Mutating a nanobody against the methionine sulfoxide reductase MsrB

The target is MsrB from Gammaproteobacteria, an enzyme that repairs oxidized methionine in proteins. Its binding site here is made mostly of loops, and the binder is a 115-residue nanobody. All the structures and outcomes below come from computation, and none has been measured in the lab.

Target sequence: MSHPDTDSDYDLTPLSEARKQELAASLSEEERRILLNQGTEPPFCGGLLDNKEDGIYHCKLCDLPLFRSTSKFESGTGWPSFYQPFHASHIREIRDTSHGMVRTEIRCARCDGHLGHVFPDGPAPTGLRYCLNSASLTFKA

Starting nanobody: EVQLVESGGGLVQAGESLRLSCAASGSISKITAQGWYRQPPGKQREGVAAILSNGYTVYAESVKGRFAISKANAKNTVYLQMNSLRPEDTAVYYCKVAGRGSAYWGQGTQVTVSS

Folding the sequences together gives this model.
């Protein structure tokens, strides 16, 4: 049996609920609403939407790297968009079959924090658009 | 290759309505979103509204409930209906089309709302 999920250089051990809540104590109420309660920030107002700097976007809660600036693209949607994650194992995908809609939710693989959704309408090379809440991310140059 | 032309701007009084149109020439495959941005005097350009490829509409909080975005696919045209206009809506309004990592902008149309 191969180990397809173990090629990351990062510790991906899932956080306990207690540890997750401890880290969440430093988050704003809006950040907790989004990361812990699957909220969505308003379009066009997120602080990282127009960020063009080179660097890495980390999970706001647990600091796992999630996306590189080199994967960021202009989607026109009002939310930050990426065509691939920092490492595939850092993102969990969950099928969301909520009433009337089928979407794929994405979460941080380590802390299970809500990040946004992924769609098949993105650019080459992946054809994917990872649509993120700025409030779920910290940018590090 | 894609040209976007805005129209419908002008001078109106507060409380009145205006409808902007954005006509696209050429074909944009694999569109992610079509929308409107505005640049108020002396400020940075800001997003106003977008209609996504699946038909979902999004709005900036400052215009939600007053503005409505729509499109007419047969005419290759995106519209912005602006109701209950306020002096702070005064700006140059730009049409934007985004697809597969590329974005195209119109030249802009002036909207001025007097008190």
């Amino acid at each position: 049996m191969s180990h397809p999920d173990t090629d990351s250089d990062y510790d991906l051990t899932p956080l306990s609920e207690a540890r997750k809540q401890e880290l969440a104590a430093s988050l704003s109420e809006e950040e907790r609403r989004i990361l812990l309660n699957q909220g969505t920030e308003p379009p066009f107002c997120g602080g990282l939407l127009d960020n063009k700097e080179d660097g890495i976007y980390h999970c706001k809660l647990c600091d796992l790297p999630l996306f590189r600036s080199t994967s960021k693209f202009e989607s026109g949607t009002g939310w930050p968009s990426f065509y691939q994650p920092f490492h595939a194992s850092h993102i969990r995908e969950i099928r969301d079959t909520s009433h009337g809609m089928v979407r794929t939710e994405i979460r941080c693989a380590r802390c299970d924090g809500h990040l946004g959704h992924v769609f098949p309408d993105g650019p080459a090379p992946t054809g994917l658009r990872y649509c993120l809440n700025s409030a779920s991310l910290t940018f590090k140059a | 290759e894609v040209q976007l032309v805005e129209s419908g701007g002008g001078l109106v009084q507060a409380g009145e309505s205006l409808r902007l149109s954005c006509a696209a020439s050429g074909s944009i495959s694999k569109i992610t979103a079509q929308g409107w941005y505005r640049q108020p005097p002396g400020k940075q350009r800001e997003g106003v509204a977008a209609i996504l490829s699946n038909g979902y509409t999004v709005y900036a909080e400052s215009v939600k409930g007053r503005f409505a975005i729509s499109k007419a696919n047969a005419k290759n045209t995106v519209y912005l209906q602006m109701n209950s206009l306020r002096p702070e809506d005064t700006a140059v309004y730009y049409c934007k089309v985004a697809g597969r990592g590329s974005a195209y902008w119109g030249q802009g149309t002036q909207v001025t709302v007097s008190s």

Numbering is sequential along each chain, with no antibody scheme applied. On the target, the site includes a hydrophobic patch (P42, P43, F44, W79), a loop from F73 to T77, and D121 and P123, with the strand residues F119 and R129 alongside. Each mutant is made from the running best and compared with it.

The first mutation is Y56->E, at a CDR2 tyrosine with no stable contact to the target. It is predicted to strengthen binding, and is kept. The glutamate makes no lasting contact either, though the nanobody's T32 gains a hydrogen bond to the backbone of target D121. The effect may be indirect, as nothing at position 56 explains it.

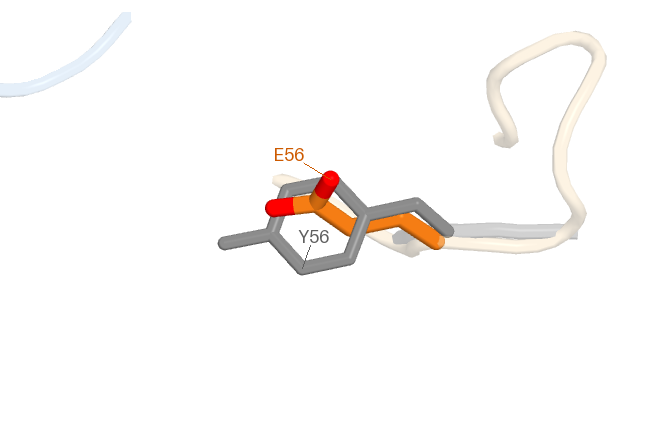
Y56->E, with the old side chain in gray and the new one in orange; target residues, blue in these close-ups, are too distant to appear here. Dashes in these pictures mark polar contacts in a single prediction; only those that persist from model to model count as bonds in the text.

A50->I changes a CDR2 alanine that only grazes target F44 and G76. Predicted binding weakens sharply, and the mutant cannot be placed on the target with confidence. The alanine probably sits in a space too tight for a branched side chain, even a hydrophobic one.

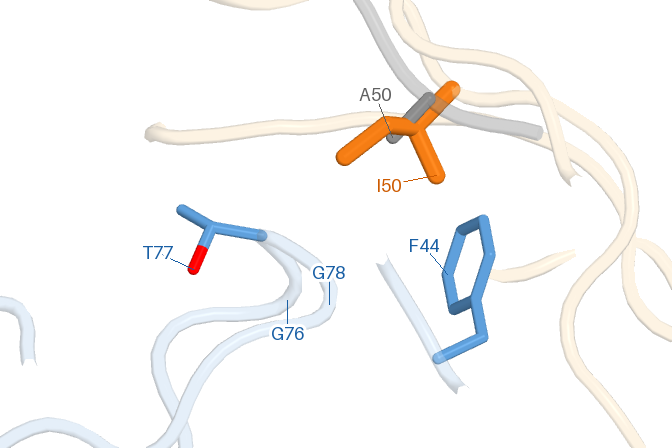
A50->I beside target F44, G76, T77 and G78.

In CDR3, G101->T replaces a glycine lying lightly against target F73, E74 and P123. This is predicted to weaken binding greatly, with no reliable bound arrangement. Glycine takes up little room and allows backbone angles that other residues resist, and either property could matter here.

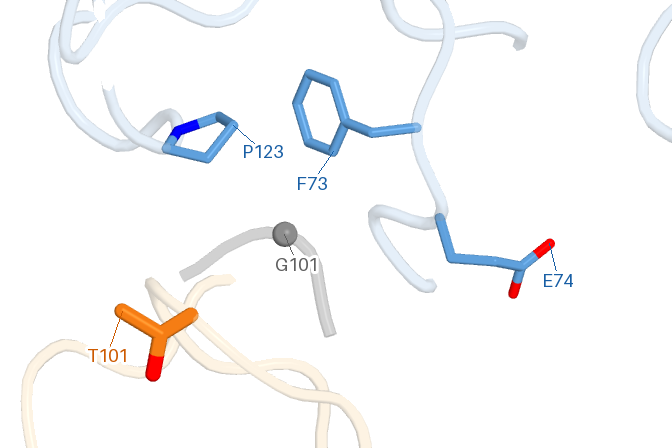
G101->T laid onto the earlier design's pose, with target F73, E74 and P123.

T32->S alters the CDR1 threonine that rests on target S75 and R129 and hydrogen-bonds to the D121 backbone. The prediction is much weaker binding, and the docking becomes uncertain. Serine keeps the hydroxyl but lacks the methyl, which may be needed to fill space and hold the side chain in position.

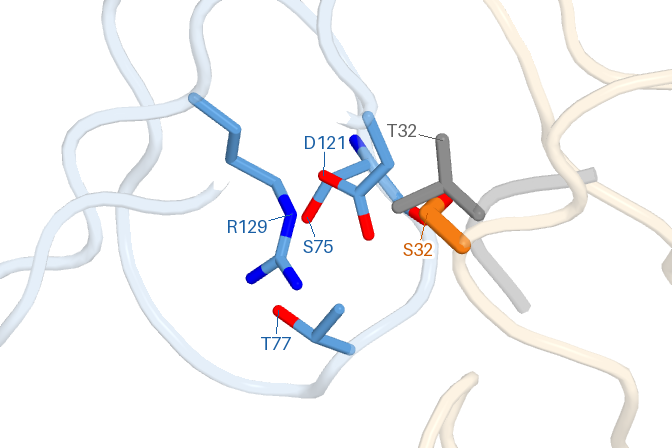
T32->S among target S75, T77, D121 and R129.

Its CDR1 neighbor, which sits against target G76 and T77, is changed by A33->S. Binding is predicted to strengthen, so this joins E56 in the running best. The serine stays against G76 and adds hydrogen bonds to the backbone of target S75 and G76, while the nanobody's S53 now leans on target D121. Glycine leaves a loop's backbone accessible, and a small hydroxyl seems well suited to reaching it.

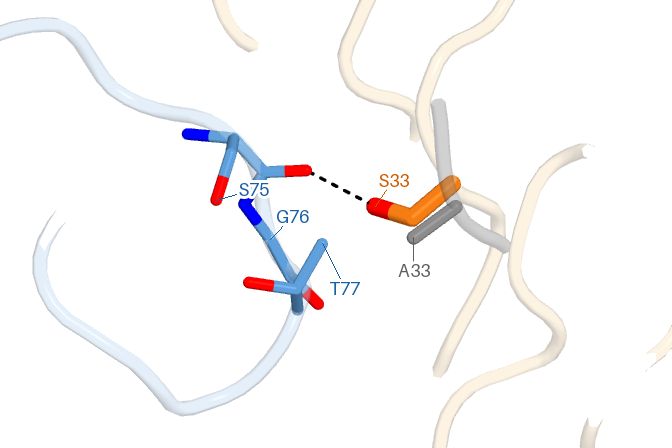
A33->S next to target S75, G76 and T77.

G101->R returns to the glycine that brushes target F73, E74 and P123. The mutant is predicted to bind far more weakly. The arginine finds no stable partner, despite the acidic E74 nearby, although the nanobody's R100 settles against target P123. As with threonine, lost space or backbone freedom is the likely cost.

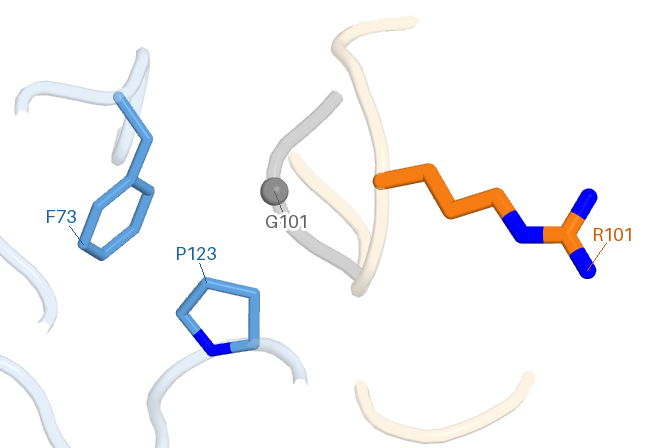
G101->R with target F73 and P123.

S33->N swaps the serine bonded to the backbone of target S75 and G76 for another polar residue. A large weakening is predicted, and no dependable complex emerges. Asparagine can also form hydrogen bonds, but it is probably too big for a spot that accommodates alanine and serine.

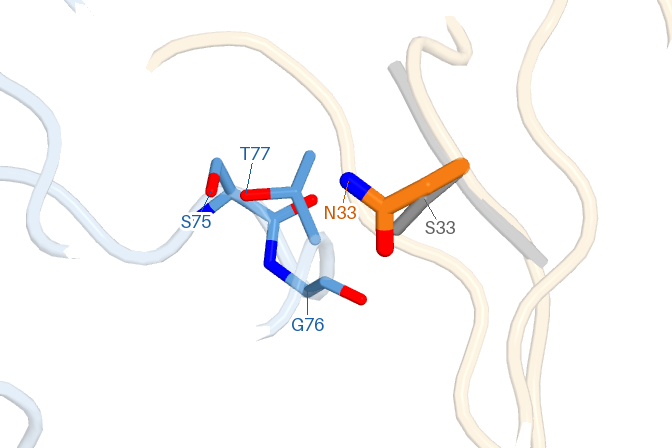
S33->N laid onto the earlier design's pose, with target S75, G76 and T77.

G101->L puts a hydrophobic side chain on the glycine skimming target F73, E74 and P123. This is predicted to weaken binding severely, leaving the nanobody's placement unclear. Polar, charged and hydrophobic replacements have all fared badly, which suggests that glycine's size or flexibility is what counts.

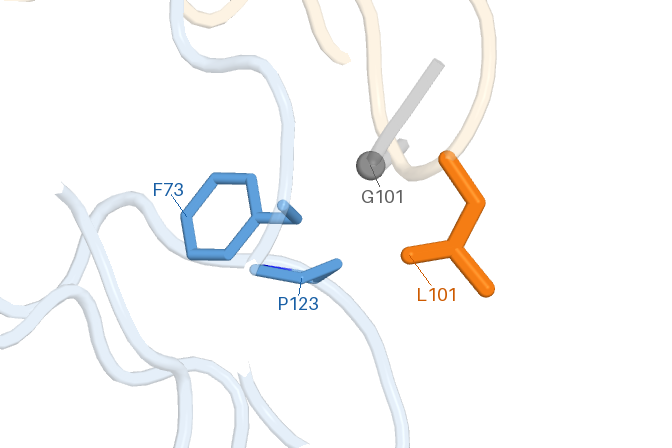
G101->L near target F73 and P123.

V58->L lengthens the CDR2 valine that nestles against target P43, F44 and W79. Modelled binding is much weaker, with no trustworthy pose. Leucine has suitable chemistry for this patch, so shape is the likelier problem: it reaches farther and branches at a different carbon.

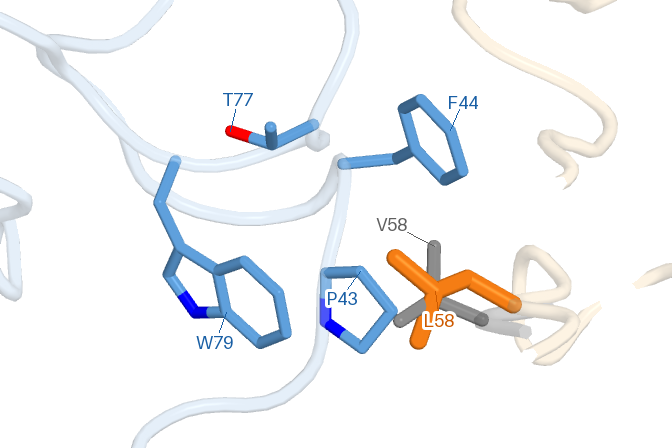
V58->L with target P43, F44, T77 and W79.

R100->W changes a CDR3 arginine that, in the running best, has only a glancing contact with target P123. The mutation is predicted to weaken binding substantially. Tryptophan can stack well on proline, but here it just grazes P123 too. The contacts don't account for so large a loss.

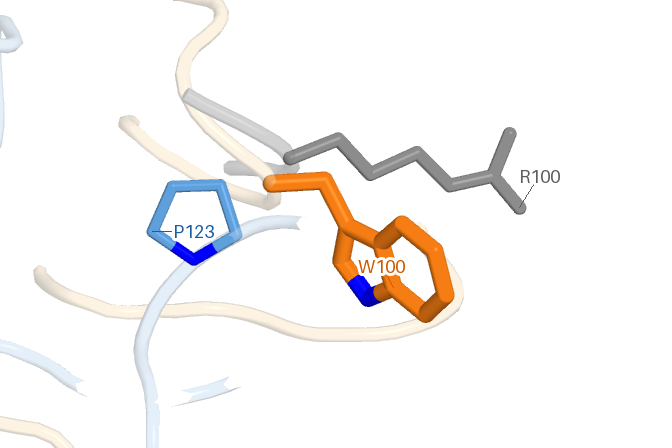
R100->W beside target P123.

Y59->W enlarges a CDR2 tyrosine at the fringe of target P43 and F44. Predicted binding weakens, though less than for the previous mutant. The larger ring makes the same faint contacts, so it gains no visible packing, and the reason for the decline is unclear.

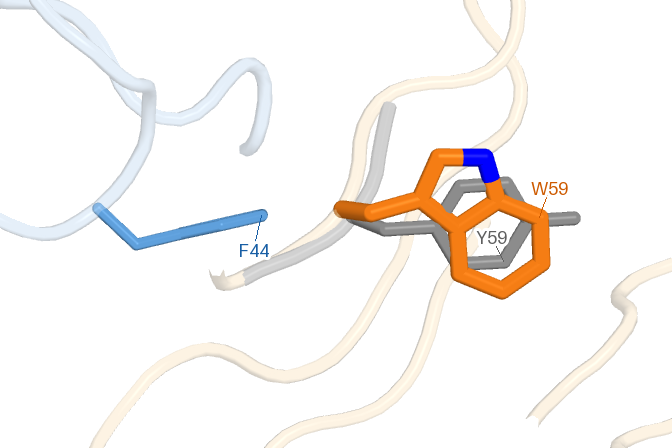
Y59->W beside target F44.

K96->N replaces the CDR3 lysine that forms a salt bridge with target E74. The mutant is predicted to bind much more weakly and has no well-defined position on the target. Asparagine is shorter and uncharged, so losing the ion pair is the most likely cause.

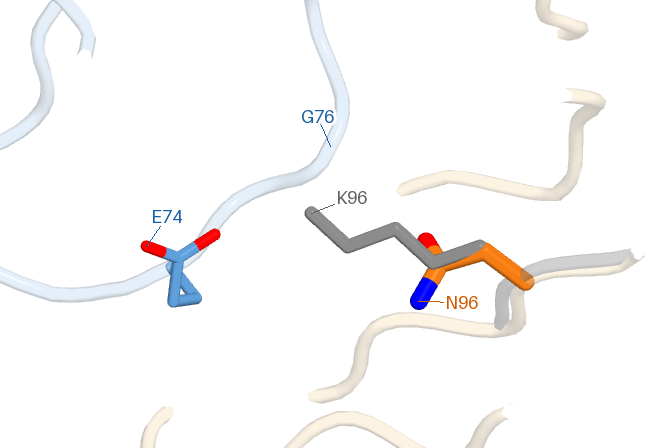
K96->N laid onto the earlier design's pose, with target E74 and G76.

T32->V revisits the threonine that lies on target S75 and bonds to the D121 backbone. It is predicted to weaken binding greatly, and the pose is again uncertain. Valine keeps the shape without the hydroxyl, whereas serine kept the hydroxyl without the shape. Together they suggest that this position needs both.

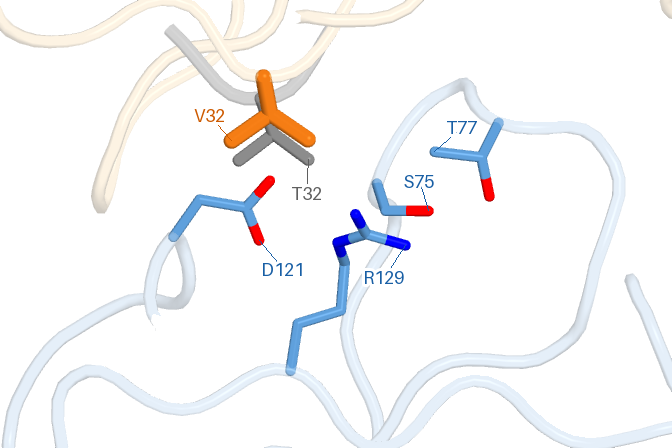
T32->V among target S75, T77, D121 and R129.

G99->Q adds a side chain to a CDR3 glycine that has no lasting contact with the target. Stronger binding is predicted, and the mutant becomes the running best. The glutamine has no regular partner either, but the nanobody's A103 now rests against target E74. Replacing this glycine may stiffen or shift CDR3 in a helpful way.

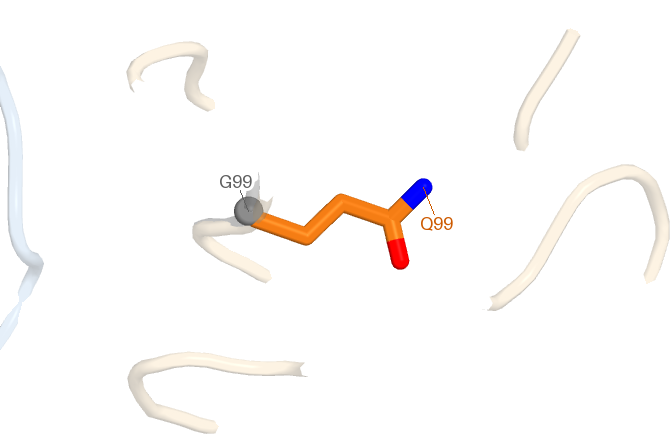
G99->Q, with no target residue close enough to be drawn.

A98->L enlarges the CDR3 alanine pressed against target S75. Predicted binding weakens steeply, and no convincing complex forms. The target loop probably runs too close to leave room for leucine.

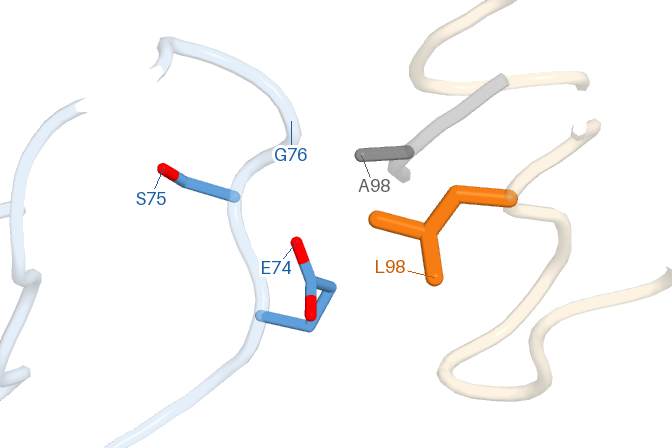
A98->L with target E74, S75 and G76.

The best design overall carries A33->S, Y56->E and G99->Q. It is predicted to bind far more strongly than the starting nanobody, although confidence in its modelled interface is only moderate.

Final nanobody: EVQLVESGGGLVQAGESLRLSCAASGSISKITSQGWYRQPPGKQREGVAAILSNGETVYAESVKGRFAISKANAKNTVYLQMNSLRPEDTAVYYCKVAQRGSAYWGQGTQVTVSS

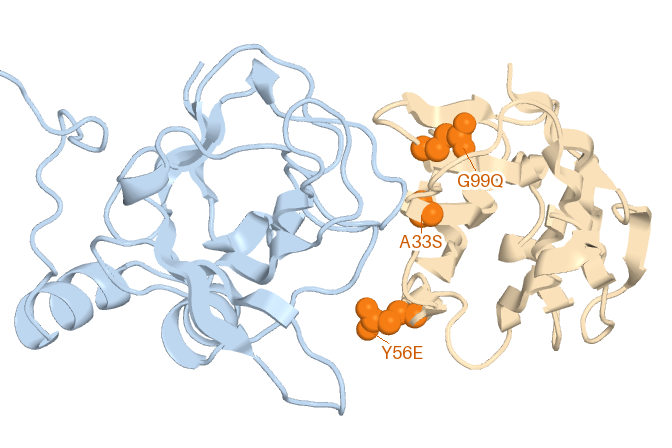
The whole final complex, with the target in pale blue, the nanobody in pale orange and the side chains that differ from the start as orange spheres.

For this target, the predictions favor small, closely fitting side chains along its E74 to T77 loop. On the nanobody, that means serine at 33 to hydrogen-bond with the loop's backbone, alanine at 50 and 98, and threonine at 32, which spans target S75 and the D121 backbone. They also favor lysine at 96 to pair with target E74, and a compact valine at 58 on the patch of target P43, F44 and W79. The nanobody's Y37, L52 and S53 contact target F44, T77 and D121 respectively, but were never varied.

Away from direct contact, the predictions favor glutamate at 56 and glutamine at 99, probably through indirect effects. They argue against adding bulk at 33, 50, 58 or 98, replacing G101, removing the charge at 96, giving up either the hydroxyl or the methyl of T32, and putting tryptophan at 59 or 100.